The binder studied here, a nanobody, covers a mostly helical surface on a bacterial MmcQ/YjbR family DNA-binding protein. Two stretches of the target chain form this site, mixing charged and polar side chains with leucines and alanines.

Target sequence: MSLLTLEEIKATCLAKAGSSAGYPFGEGTLVFKVLDRMFALISEDENPLRLNLKCDPEDAQALRAQYPAIIPGYHMNKRHWNSLLLDGSLPEKLVHELIDHSYQLVVAKMSQAQQRKLRAVDRGS

Starting nanobody: QVQLVESGGALVQPGGSLRLSCAASGFTDGFMAMRWYRQAPGKEREWVAGMMSSVDATSYEDSVKGRFTISRDDARNTVYLQMNSLKPEDTAVYYCNVFQFRNYWGQGTQVTVSS

Co-folded model of the target and the binder:
Amino acid sequence: MSLLTLEEIKATCLAKAGSSAGYPFGEGTLVFKVLDRMFALISEDENPLRLNLKCDPEDAQALRAQYPAIIPGYHMNKRHWNSLLLDGSLPEKLVHELIDHSYQLVVAKMSQAQQRKLRAVDRGS
Amino acid sequence: QVQLVESGGALVQPGGSLRLSCAASGFTDGFMAMRWYRQAPGKEREWVAGMMSSVDATSYEDSVKGRFTISRDDARNTVYLQMNSLKPEDTAVYYCNVFQFRNYWGQGTQVTVSS
Repeated sequence: MSLLTLEEIKATCLAKAGSSAGYPFGEGTLVFKVLDRMFALISEDENPLRLNLKCDPEDAQALRAQYPAIIPGYHMNKRHWNSLLLDGSLPEKLVHELIDHSYQLVVAKMSQAQQRKLRAVDRGS
Repeated sequence: QVQLVESGGALVQPGGSLRLSCAASGFTDGFMAMRWYRQAPGKEREWVAGMMSSVDATSYEDSVKGRFTISRDDARNTVYLQMNSLKPEDTAVYYCNVFQFRNYWGQGTQVTVSS
């Protein structure tokens, strides 16, 4: 049984500075972006829900070895993306930290000006 | 002003134990990936162990599983590597690494396992 609902995942992702959500690939896959870059995708029509997140390759391999519900990214670059099956077996805190990890990795690829803008927004609330 | 300060490297005999420490400061709240790497002379730096902040997700390179344990003291913002049953092939400079929006590296601590 999943500990996290679709609405909880949406709230966590949208709380990130500069985030937005949409359906660029059509219904059924909700995509979260920071500015214009994807950091999370969730397959709303699946049971269990599947959450795709970016991850460093070493961390991705380690997580897959420890957690059966973490598998190579479905339809994504398997070296840098994991799929999390939200079947209740993953600790809730782990899922939140992996969402934050993915967000940070995407932000790290942005220009320093964009990164400063995002940090300023985050502090200025 | 981010700093990683490593300590604990020493010369030990085969079969011995060491505990490495990495004191982290200057990091913001939020996710941190914390890892240990090592580099033996003439070899590439290799990942040894990792953990995510504040969770039980730890992982180890195959040759150290069952011998090494990564852990953290959140109150002191310190990451540890407990190394048991040390072998000569564990001889290397050990580096602490933390990812938070970019990778941060310590300067390394030397571990030498020799009779």

All structures and binding outcomes here are computed predictions, not measurements. Residues are numbered sequentially along each chain, without an antibody numbering scheme.

At the start, the nanobody's CDR1 loop places Phe31 against target Glu97, Asp100, His101 and Gln104, and Arg35 forms salt bridges with target Asp56 and Asp59. In CDR2, Met52 rests on target Asp59 and Leu63, and Val55 on target Lys93 and Leu94. In CDR3, Phe99 and Phe101 both meet the helix carrying target Gln104. Each design is built on and compared with the current lead, initially this starting nanobody.

What does F99T do in CDR3?

Result: The design is a far poorer predicted binder and is dropped. Phe99 lies against target His101, Gln104 and Leu105, whereas the threonine version has no reliable placement on the target. A small polar side chain probably cannot cover the surface that the ring does.

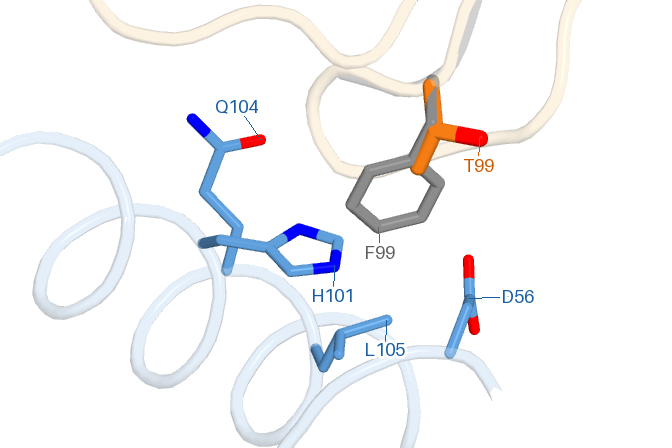
F99T is overlaid on the earlier pose near target His101, Gln104 and Leu105, with the old side chain gray, the new one orange and target residues blue. Only one of the repeated predictions is pictured each time, with dashes for its possible hydrogen bonds; the text counts only contacts that most of the models share.

How does M52I/A57V fare in CDR2?

Result: This is a better predicted binder and becomes the current lead. Ile52 keeps the contacts with target Asp59 and Leu63. Ala57 only grazes the target, while Val57 sits against target Ala62 and Leu63, plausibly burying more nonpolar surface. Elsewhere, binder Phe99 trades target His101 for Ala108, and binder Ser59 leaves target Ala62.

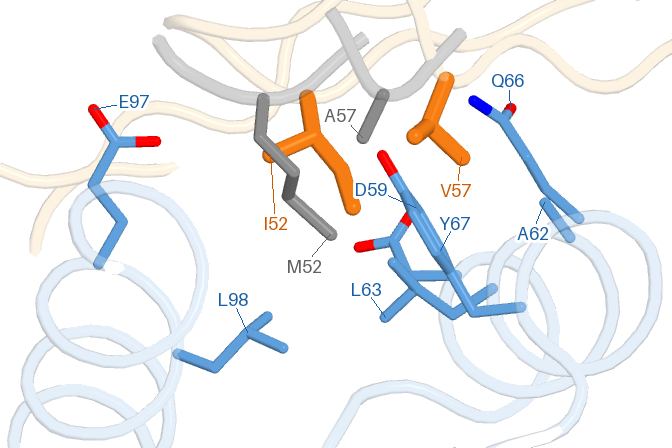
M52I/A57V is shown with target Asp59, Ala62, Leu63 and Gln66.

What follows from D29S/I52M, which alters CDR1 and restores the CDR2 methionine?

Result: The design is about as likely to bind, by the model, so the lead stays. Binder position 29 makes no lasting contact either way. Met52 reaches target Leu98 and His101 as well as Asp59 and Leu63, without evident benefit. This hints that Val57 matters more than Ile52 in the preceding gain.

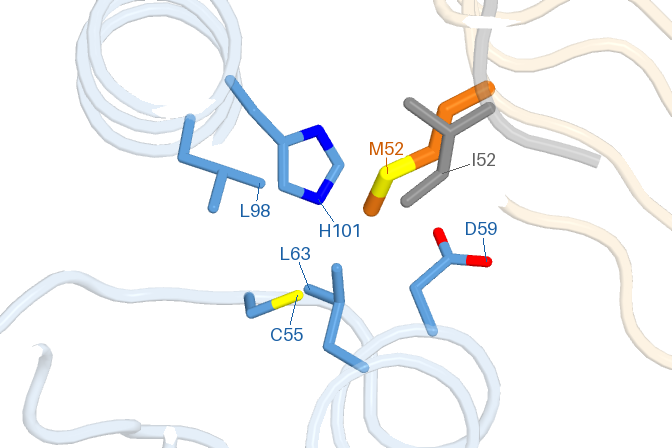
I52M is shown with target Asp59, Leu63, Leu98 and His101.

What happens with F31Q/R35Y in CDR1?

Result: By the model, it is far less likely to bind, and no dependable complex emerges. The pair removes both the Phe31 ring from the helix around target His101 and the Arg35 charge that complements the target's aspartates. Either loss could be responsible.

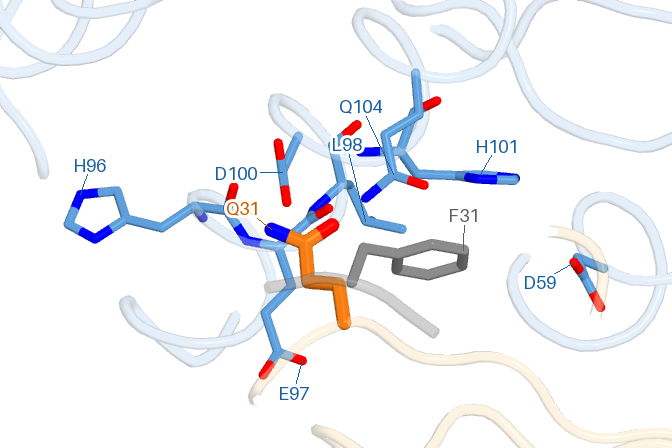
F31Q is overlaid on the earlier pose near target Glu97, Asp100, His101 and Gln104.

How does F101L in CDR3 compare?

Result: It makes a much poorer predicted binder, with no trustworthy pose. Binder Phe101 lies across target Tyr103, Gln104 and Val107. Leucine is also hydrophobic, so the ring's size or flat shape seems to matter.

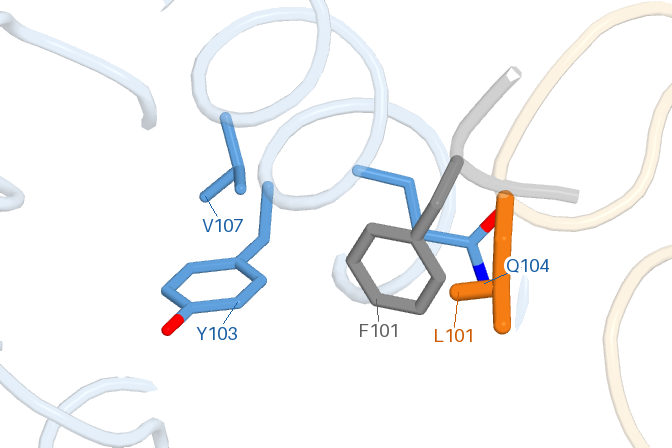
F101L is shown with target Tyr103, Gln104 and Val107.

And V57T/F101I, spanning CDR2 and CDR3?

Result: This design is also far less likely to bind, by the model, and cannot be placed reliably. Threonine brings a hydroxyl where Val57 meets the nonpolar target Ala62 and Leu63, and isoleucine replaces the Phe101 ring. Given F101L, the second change may be enough to explain the drop.

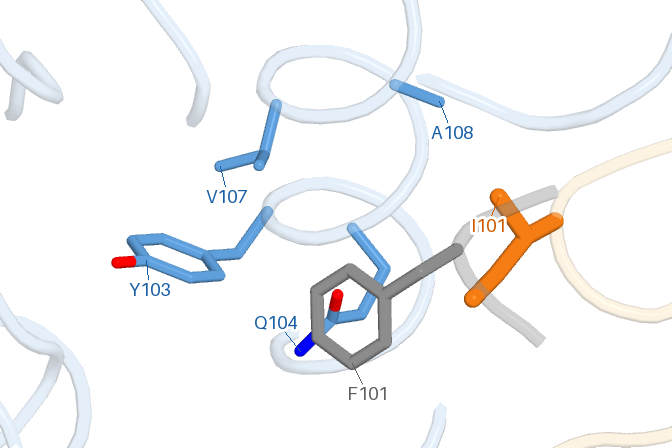
F101I is shown with target Tyr103, Gln104, Val107 and Ala108.

What comes of D56T/F101G, in the same two loops?

Result: The pair gives a far poorer predicted binder with an uncertain pose, and the lead remains M52I/A57V. The binder's Asp56 only brushes target Gln66, so losing the whole Phe101 side chain is the likelier cause.

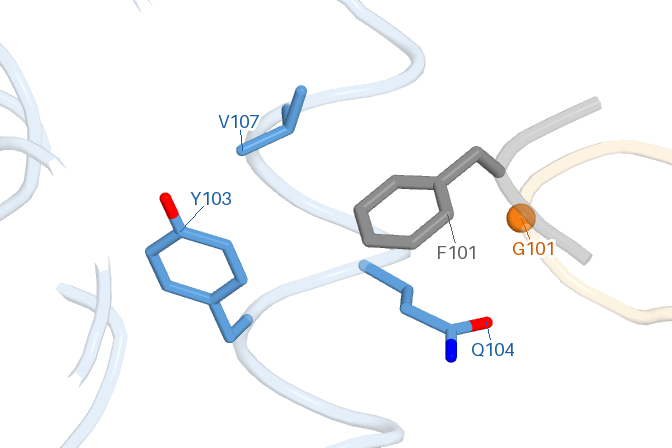
F101G is shown with target Tyr103, Gln104 and Val107.

What is the effect of Q100Y, between the two CDR3 phenylalanines?

Result: The design is a far better predicted binder and takes over as the current lead. Gln100 hardly reaches target Gln104, but Tyr100 rests against it, perhaps because a ring offers the amide a broad face. The interface also shifts: binder Met32 gains target Asp59 and His101, Val57 gains target Gln66, and Phe31 loses target Glu97 and Asp100.

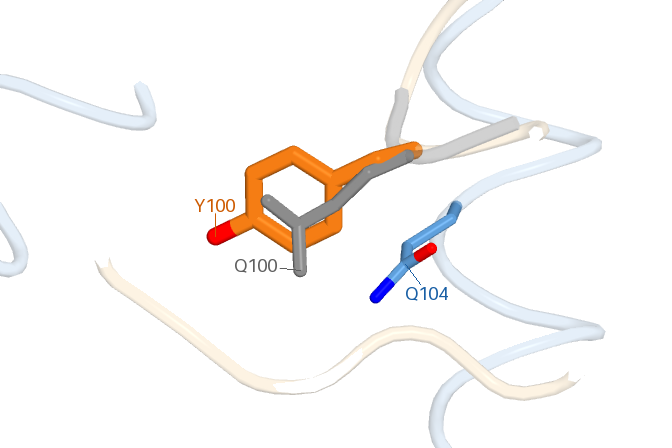
Q100Y is shown with target Gln104.

What does one more carbon do in CDR2, through V55I?

Result: It leaves the design much less likely to bind, by the model, so Val55 stays. Both side chains lie against target Leu94, and the contacts do not explain the difference.

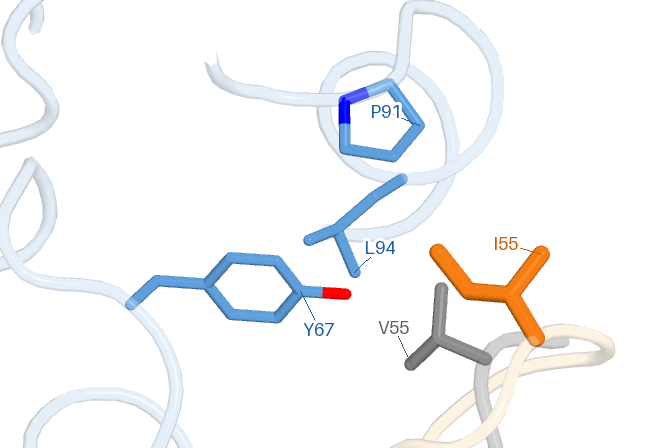
V55I is shown with target Tyr67, Pro91 and Leu94.

How does M32V/F99I, in CDR1 and CDR3, turn out?

Result: This is a far poorer predicted binder. Met32 reaches target Asp59, Leu98 and His101, but the shorter valine holds no contact. In the current lead, Phe99 covers target His101, Gln104, Leu105 and Ala108, whereas isoleucine merely skims the last three. New hydrogen bonds from binder Ser53 to target Glu97 and from Ser54 to target Lys93 apparently do not compensate.

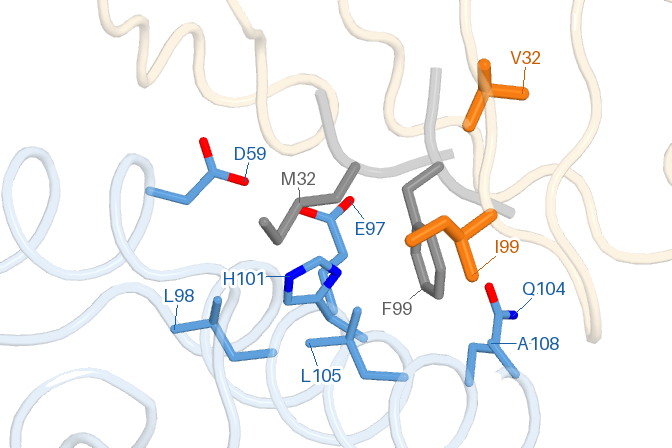
M32V/F99I is shown with target Asp59, Leu98, His101, Gln104, Leu105 and Ala108.

What about R35P/Y100W, again in CDR1 and CDR3?

Result: By the model, binding is far less likely, and no convincing pose appears. Proline removes the Arg35 salt bridge to target Asp59 and may distort the backbone, while tryptophan needs more room than Tyr100 beside target Gln104. Their effects cannot be separated.

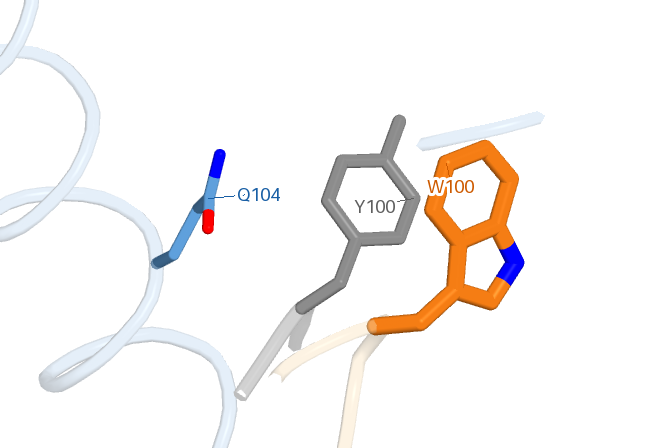
Y100W is overlaid on the earlier pose near target Gln104.

Where does S54A/F101R, in CDR2 and CDR3, leave the design?

Result: It is a much poorer predicted binder. Ser54 touches target Lys93 and hydrogen-bonds to target Glu97, but alanine lacks the hydroxyl and makes only glancing contact. Arg101 keeps target Gln104, loses Tyr103 and Val107, and comes near target Arg119, where the positive charges may repel.

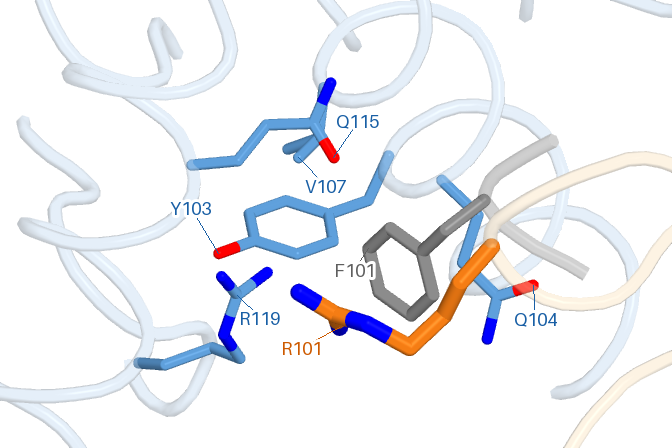
F101R is shown with target Tyr103, Gln104, Val107 and Arg119.

What does I52N/Y100L do in those loops?

Result: The design is far less likely to bind, by the model, with no settled placement. Asparagine puts a polar group where Ile52 meets target Asp59 and Leu63, and leucine removes the ring beside target Gln104. Both could cost packing.

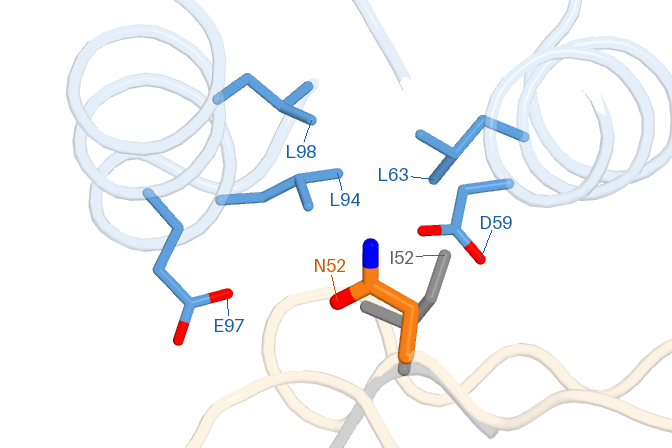
I52N is overlaid on the earlier pose near target Asp59, Leu63 and Leu98.

How does F99M, a flexible hydrophobic substitution in CDR3, fare?

Result: A far poorer predicted binder emerges. Met99 still meets target Gln104, Leu105 and Ala108 but not His101, and the neighboring binder Tyr100 loses its packing against target Gln104. The rigid phenyl ring may help organize the loop as well as cover the helix.

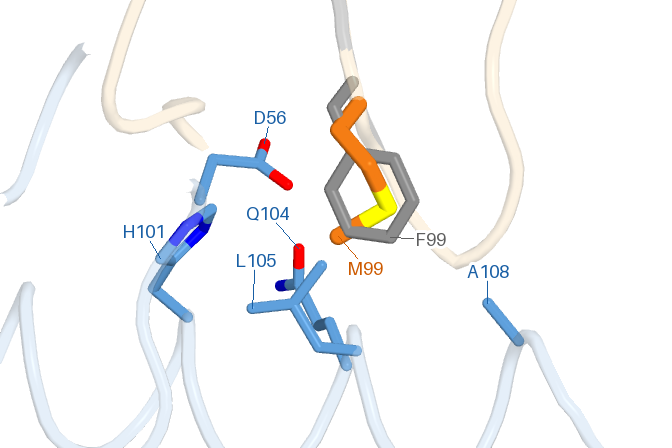
F99M is shown with target His101, Gln104, Leu105 and Ala108.

What changes with M32N in CDR1?

Result: The design is less likely to bind, by the model, and Met32 is kept. Asparagine gives up the contacts with target Asp59, Leu98 and His101, probably because, like valine, it is too short. Binder Phe31 picks up target Asp59, Glu97 and Leu98, which may soften the loss.

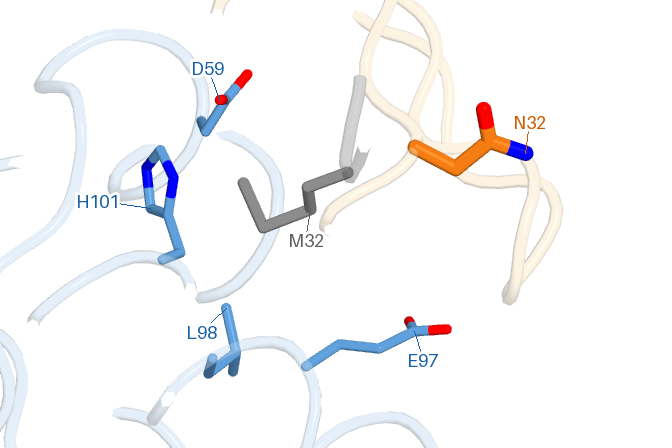
M32N is shown with target Asp59, Glu97, Leu98 and His101.

How does I52M/F99W, in CDR2 and CDR3, compare?

Result: It is a far poorer predicted binder, lacking a reliable pose. Met52 is tolerated in earlier designs, so suspicion falls on tryptophan, which may be too bulky for the place Phe99 occupies against target Gln104 and Leu105.

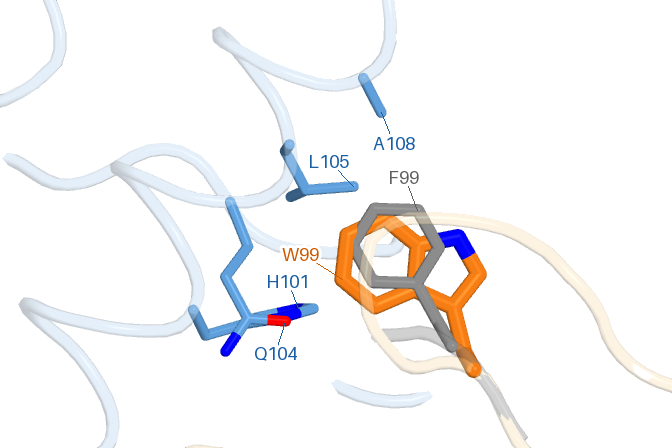
F99W is shown with target His101, Gln104, Leu105 and Ala108.

What happens with F31N/F101Y, in CDR1 and CDR3?

Result: The design is a better predicted binder and becomes the current lead. By now Phe31 has no persistent target contact, and neither does Asn31. Tyr101 preserves the ring's contacts with target Tyr103, Gln104 and Val107, while binder Phe99 loses target His101. These contacts do not explain the gain, and neither substitution can be credited alone.

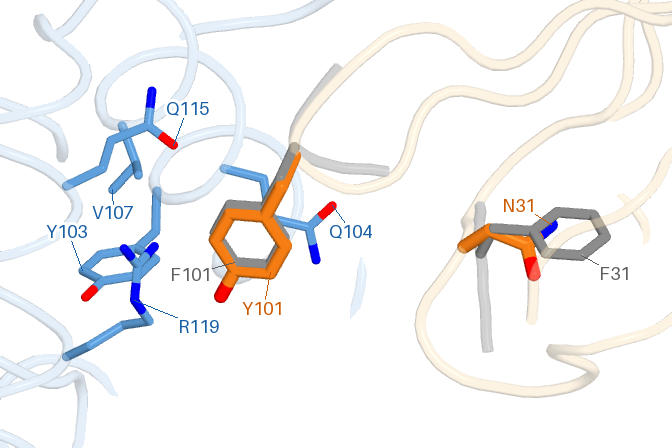
F31N/F101Y is shown with target Tyr103, Gln104, Val107, Gln115 and Arg119.

The best design overall carries F31N/M52I/A57V/Q100Y/F101Y. It is a far better predicted binder than the start, with a confidently modelled interface.

Final nanobody: QVQLVESGGALVQPGGSLRLSCAASGFTDGNMAMRWYRQAPGKEREWVAGMISSVDVTSYEDSVKGRFTISRDDARNTVYLQMNSLKPEDTAVYYCNVFYYRNYWGQGTQVTVSS

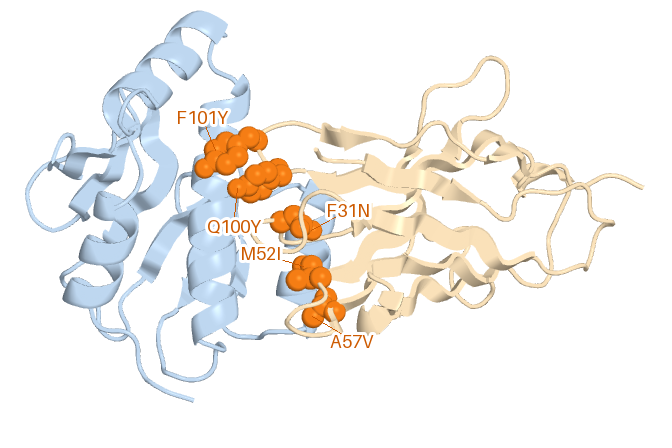
The final complex shows the target in pale blue and the binder in pale orange, with side chains that differ from the start as orange spheres.

For this target, the predictions favor three aromatic CDR3 residues gathered around target Gln104: phenylalanine at 99, which also covers target Leu105 and Ala108, tyrosine at 100, and tyrosine or phenylalanine at 101, against target Tyr103 and Val107. In CDR1, they favor the long Met32 reaching target Asp59, Leu98 and His101. Arg35 pairs with target Asp56 and Asp59 and looks worth keeping, although it is never changed alone. The same caution applies to Ser54, which hydrogen-bonds to target Lys93 and Glu97. Elsewhere in CDR2, nonpolar side chains suit the model: isoleucine or methionine at 52 on target Leu63, valine at 55 on target Leu94, and valine at 57 on target Ala62 and Gln66.

The predictions argue against nonaromatic residues at binder positions 99 and 101, short side chains at 32 and isoleucine at 55. On the weaker evidence of paired substitutions, they also discourage tryptophan at 99 and a positive charge near target Arg119.